Scientist: The target is a DUF4440 domain-containing protein from Massilia: MRLALLYAEDASVLLPTGQTLRGRDAIAAYYSKLPAVKERDRRRIGPRKFFFFPPVVHATATASGRHGEKHSFLDILVQQSDGSFLFSFSSWTLR

The starting design is an 88-residue minibinder: MKLIFREFQKKKSDKEPIKEENFEVLGEMILITPNGKEAVASLLIDKKTKKAYLKVRPEDSKYYHFKELTEEEYEEQLILFFPPPFLR

Where does it sit?

Colleague: Its second strand pairs with target R48 through F52, its N-terminal loop lies by target F85, and its helix end and tail cover target R42, I45 and F73. Nothing here is measured: the structures are predicted, and each outcome comes from a model's score for the interface.

Scientist: The first trial changes the binder with L80Q and P83L. What happens?

Colleague: Predicted binding is weaker. Helix residue 80 keeps its backbone hydrogen bond to target R48 but leaves target F50, whose ring probably suits leucine better. Tail residue 83 trades target I45, R48 and F73 for target L3, and the pose shifts.

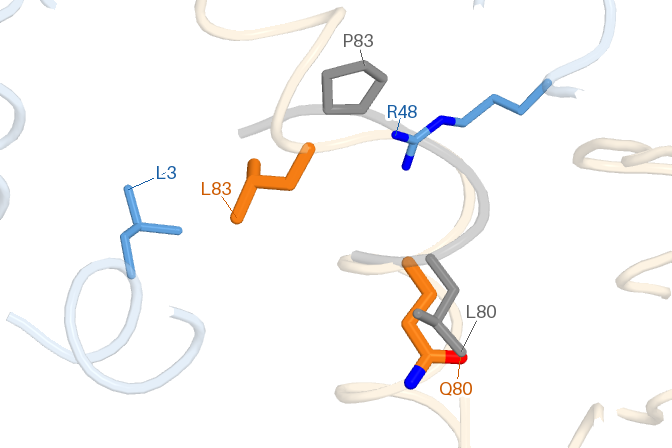
P83L and L80Q near target L3 and R48, with the old binder overlaid on the new pose, old side chains gray, new ones orange and target residues blue. Throughout, dashed lines are the polar contacts of just the one model drawn; the text follows the consensus of the predictions, so the two can differ.

Scientist: What about F5L, E28D and P85L?

Colleague: Computed binding holds about level. Loop residue 5 loses target F50, strand residue 28 gains a backbone bond to target R48, and tail residue 85 swaps target F73 for Y31. These may offset each other.

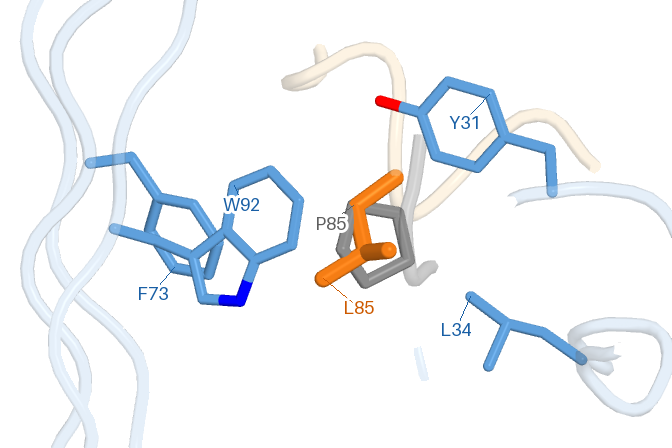
P85L with target Y31, L34, F73 and W92.

Scientist: And M1E, I32D and P34L?

Colleague: They are expected to make little difference. The binder's first residue disengages, strand residue 32 loses target K49 and its backbone bond to F52, and loop residue 34 keeps only target F53. The contacts don't explain this tolerance.

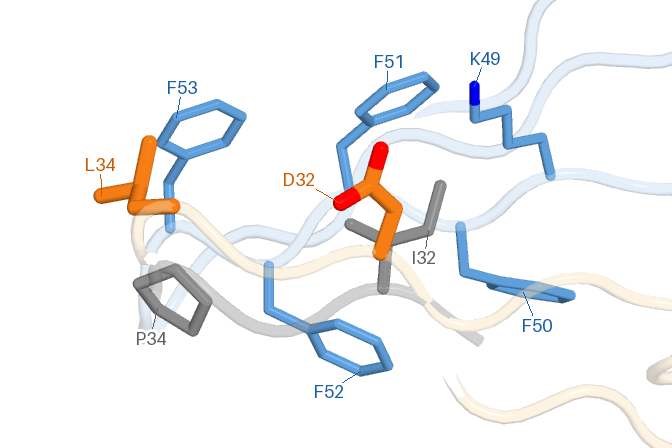
I32D and P34L along target K49 through F53.

Scientist: How do F82I and L87V fare in the tail?

Colleague: They make a poorer predicted binder. Residue 87 keeps its contacts, while residue 82 holds target I45 but loses R42. An aromatic ring may cover that arginine better.

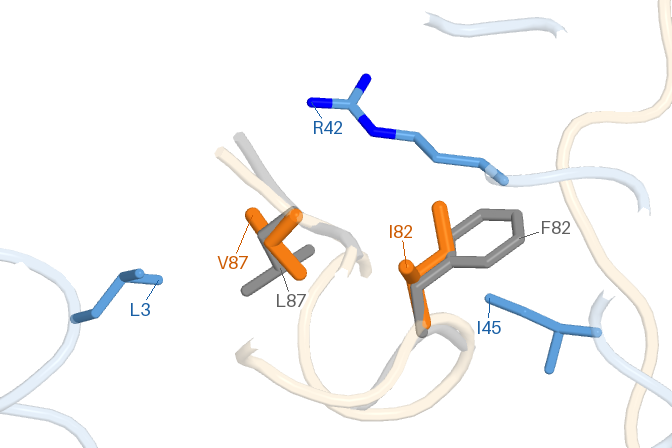
F82I and L87V near target L3, R42 and I45.

Scientist: What do E28K, L87M and R88Y do?

Colleague: Predicted binding is about the same. Binder residues 28 and 87 keep similar contacts. Terminal Y88 gives up arginine's hydrogen bonds to the backbone of target Y31 and L34, but meets target L3, perhaps compensating.

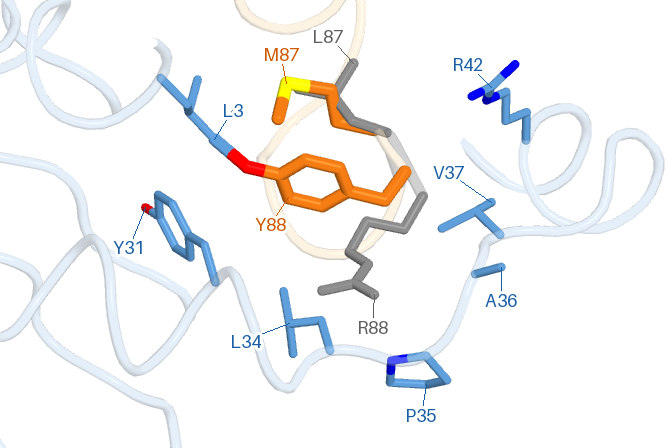
R88Y and L87M near target L3, Y31, L34, V37 and R42.

Scientist: Next come I32T, I79T and P85K.

Colleague: Computed binding goes down. Strand residue 32 loses target K49, helix residue 79 loses target F87, and tail residue 85 loses target F73. Reduced nonpolar contact could matter, but no single change is isolated.

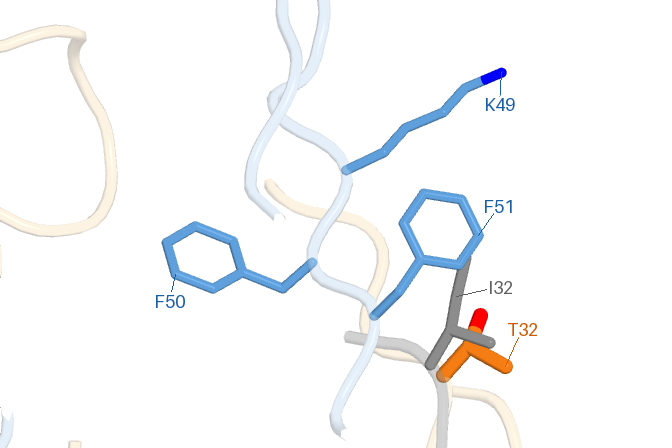
I32T beside target K49, F50 and F51.

Scientist: What about R6A with F86Y?

Colleague: The design is comparable by the score. Loop residue 6 still touches target F52, and Y86 keeps phenylalanine's place against target D41, R42, I45 and F73, apparently with room for the hydroxyl.

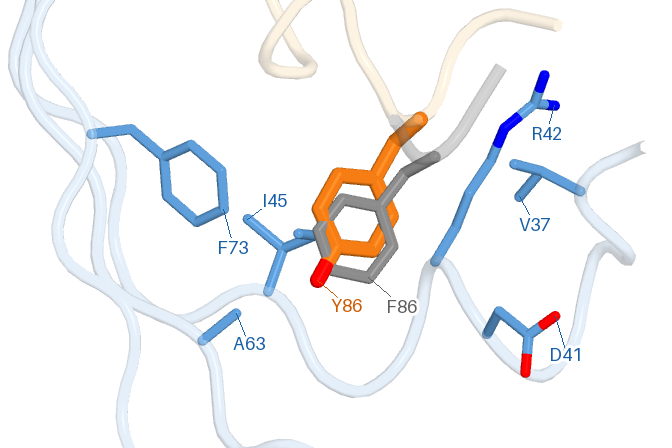
F86Y among target D41, R42, I45 and F73.

Scientist: And L80F with L87Q?

Colleague: That pair is expected to hurt. Both keep their partners: target R48 and F50 for residue 80, target L3 and R42 for 87. Elsewhere, binder L3 leaves target F85 and binder R88 stops resting against target L34, so the cost may be indirect.

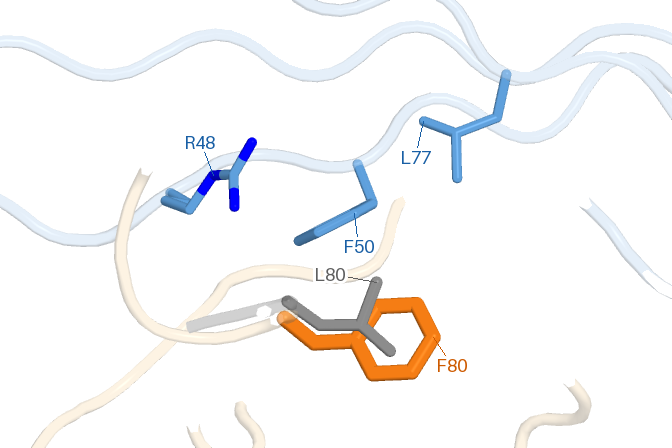
L80F beside target R48, F50 and L77.

Scientist: How do I45R, F86M and L87V turn out?

Colleague: Predicted binding is stronger, making this the current lead. Binder residue 45, previously idle on the third strand, forms a salt bridge with target E39. M86 keeps the ring's contacts, while V87 loses target L3 and its bond to R42. The charge pairing plausibly helps, though the changes come together.

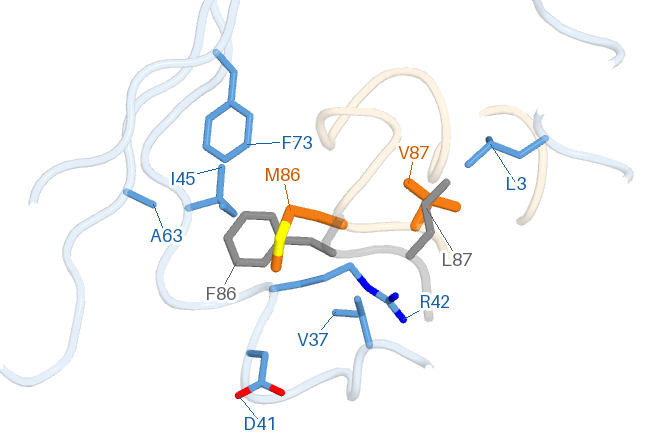
F86M and L87V near target L3, D41, R42, I45 and F73.

Scientist: From there, what of L31N and M86I?

Colleague: Computed binding hardly moves. Strand residue 31 loosens against target F50. I86 loses target D41 and the backbone bond to R42, but binder V87 regains one to R42, possibly compensating.

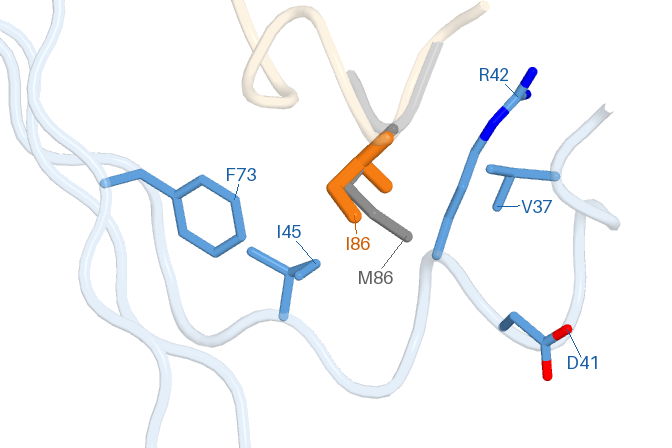
M86I among target V37, D41, R42, I45 and F73.

Scientist: What about L3F and M29A?

Colleague: This is a better predicted binder and becomes the current lead. Binder L3 has no lasting contact in the preceding lead, whereas F3 nestles among target F50, F52, V57 and F85, a patch likely suited to a ring. On the strand, A29 keeps target F50 and adds R48.

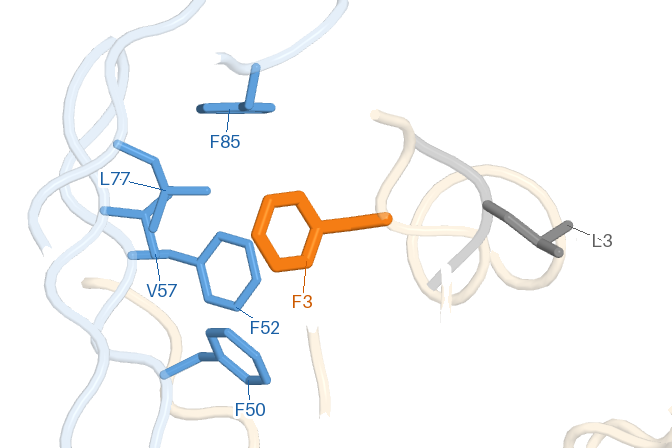
L3F among target F50, F52, V57, L77 and F85, with the old binder overlaid on the new pose.

Scientist: And T33F, V40D and I79S?

Colleague: The result is superior by the score and takes over as the current lead. Strand residue 33 goes from grazing target F52 to lying against it, a plausible aromatic gain. Binder residue 40 stays off the interface, and S79 largely withdraws from target M1, L6 and F87.

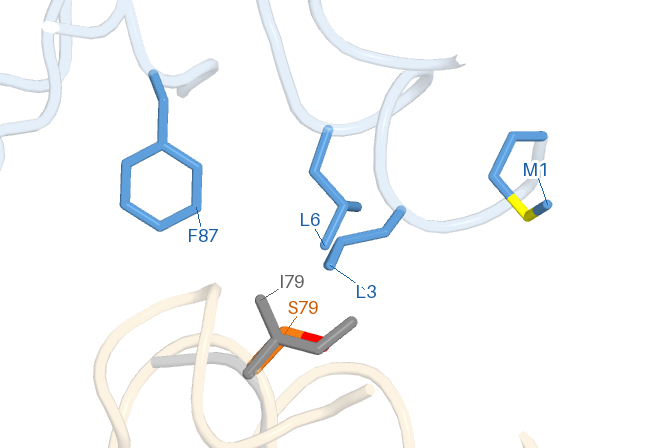
I79S near target M1, L3, L6 and F87.

Scientist: What happens with A41I and P85G?

Colleague: Computed binding goes up, so both join the current lead. Third-strand I41 now brushes target F50, while G85 eases away from target Y31 and W92. Binder P83 gains target I45 and binder M86 gains target V37, so glycine may let the tail settle differently.

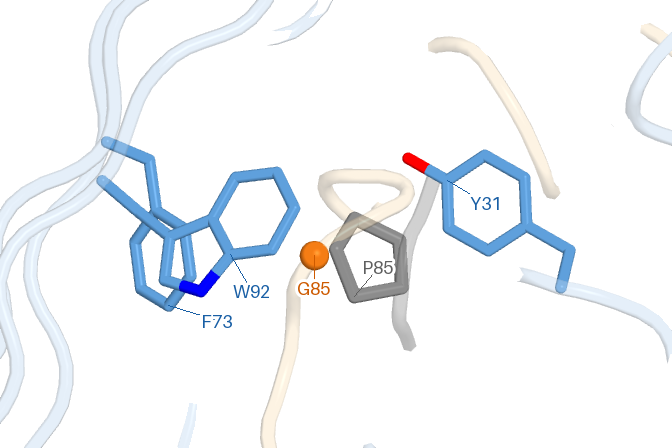
P85G near target Y31, F73 and W92.

Scientist: Next, L31V and L78E?

Colleague: Predicted binding is weaker. Strand residue 31 still meets target F50 and F52. Helix residue 78, already against target R42, adds a salt bridge to it, but binder P84 loses target L3. The bridge may not repay the cost of removing water from those charges.

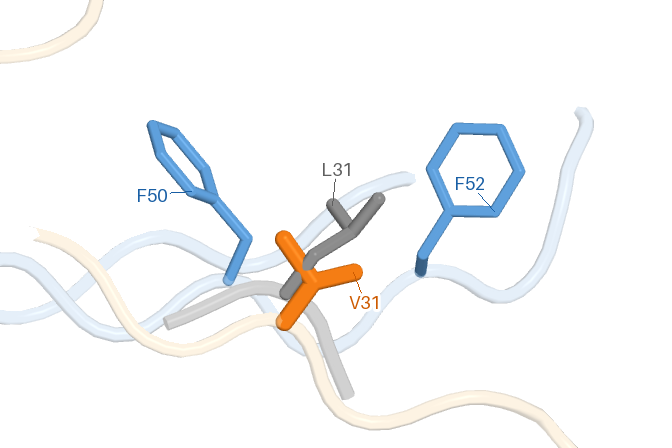
L31V against target F50 and F52.

Scientist: And L78E with P34R?

Colleague: This is inferior by the score. Binder R34 adds hydrogen bonds to the backbone of target F53 and P54, while E78 replaces nonpolar contact with target R42 by a salt bridge. The shared L78E is a suspect, though never tested alone.

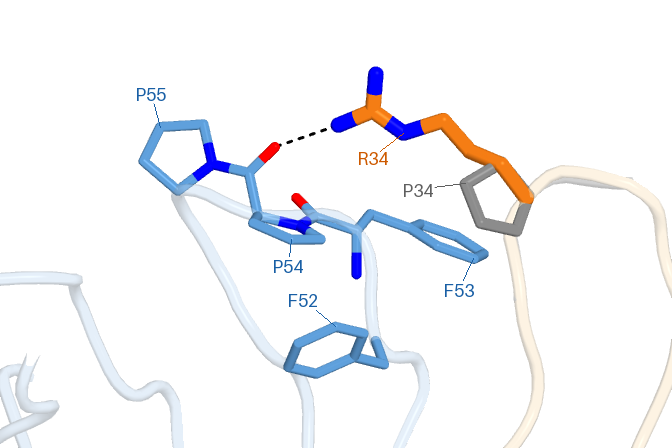
P34R near target F52, F53, P54 and P55.

Scientist: What about I18L, L31V and L78E?

Colleague: Computed binding goes down sharply. Residues 31 and 78 behave as in their earlier pairing, but binder R88 also loses target P35. The further drop points to I18L, although that loop position stays off the target and its contacts offer no explanation.

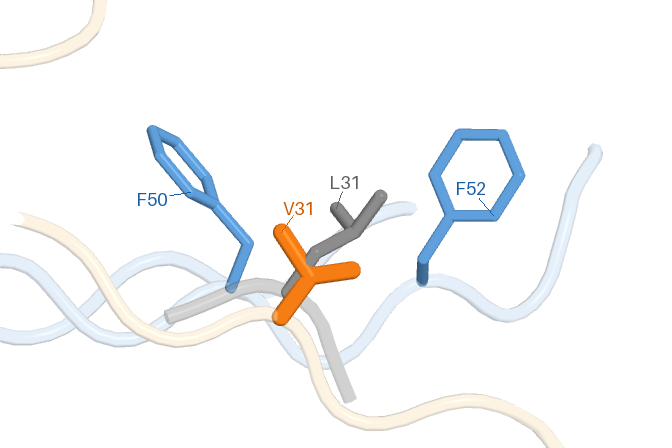
L31V beside target F50 and F52.

Scientist: How do M1S, I32M and G85F fare?

Colleague: They are expected to hurt greatly. Binder S1 loses target L6 and F87, and M32 loses target K49. Binder F85 reaches target L34, F73 and W92, but its neighbours lose target I45, L3 and D41, suggesting that the ring displaces the tail.

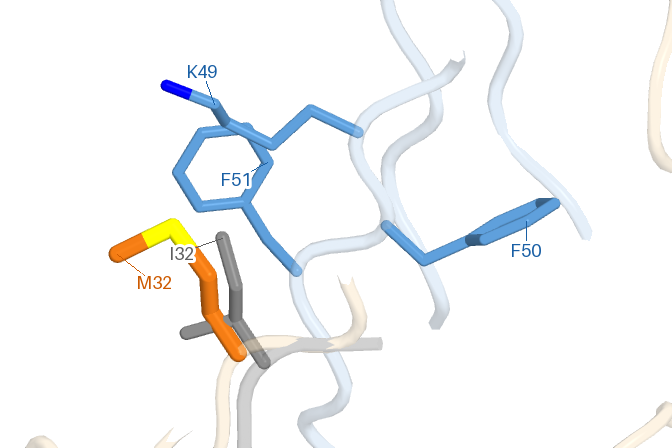
I32M beside target K49, F50 and F51.

Scientist: And F33I with R88L?

Colleague: That is a much poorer predicted binder. I33 only skims target F52. L88 moves to target W92, abandoning L34, P35 and V37; leucine's side chain cannot supply arginine's hydrogen bonding. Either loss could contribute.

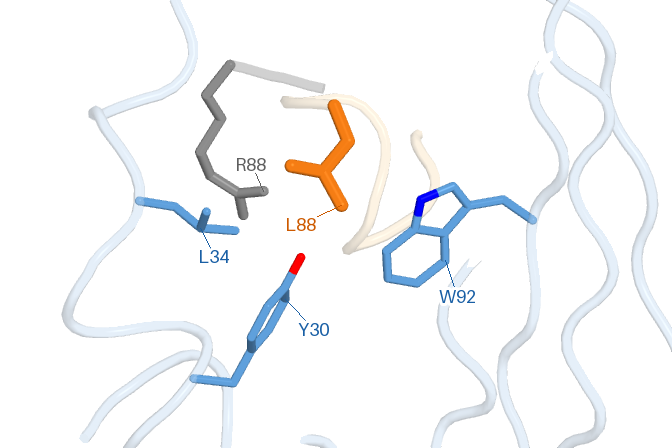
R88L near target Y30, L34 and W92, with the old binder overlaid on the new pose.

Scientist: What about F3M, F33Y and G85A?

Colleague: Predicted binding is far weaker. Binder M3 loses target F50, Y33 stays on target F52, and A85 touches target W92. Binder L78, P84 and R88 also shed contacts, so both the missing ring and a disturbed tail may matter.

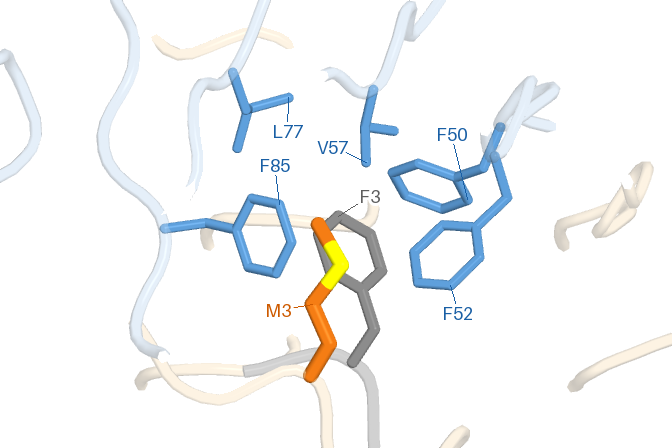
F3M among target F50, F52, V57, L77 and F85.

Scientist: Which design is best overall?

Colleague: The current lead, carrying L3F, M29A, T33F, V40D, A41I, I45R, I79S, P85G, F86M and L87V. Its predicted binding is far stronger than the start's, and its modelled interface is confident: MKFIFREFQKKKSDKEPIKEENFEVLGEAILIFPNGKEADISLLRDKKTKKAYLKVRPEDSKYYHFKELTEEEYEEQLSLFFPPGMVR

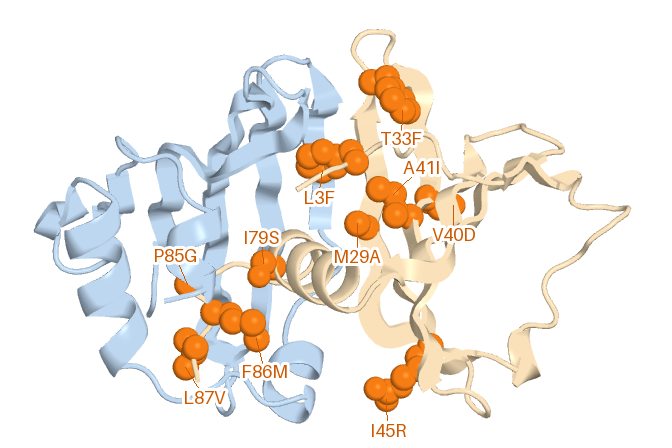
The final complex, with the target pale blue, the binder pale orange and side chains differing from the start as orange spheres.

Scientist: So what does this target want?

Colleague: The predictions favor backbone pairing of binder residues 28 to 32 with target R48 through F52, with phenylalanines at binder 3 and 33 covering the adjacent aromatic surface. Around target R42, I45, F50 and F73, they favor nonpolar binder residues: L78, L80, F82, P83 and M86, with some latitude at 86. Binder P84 rests by target Y31, glycine appears to suit 85 in this tail, and R88 holds the target's L34 to V37 loop.

They discourage glutamate at 78, bulk at 85 in the final tail, leucine at 18 or 88, and losing the rings at 3, 33 or 82. Most of these readings come from grouped changes, so they remain inferences.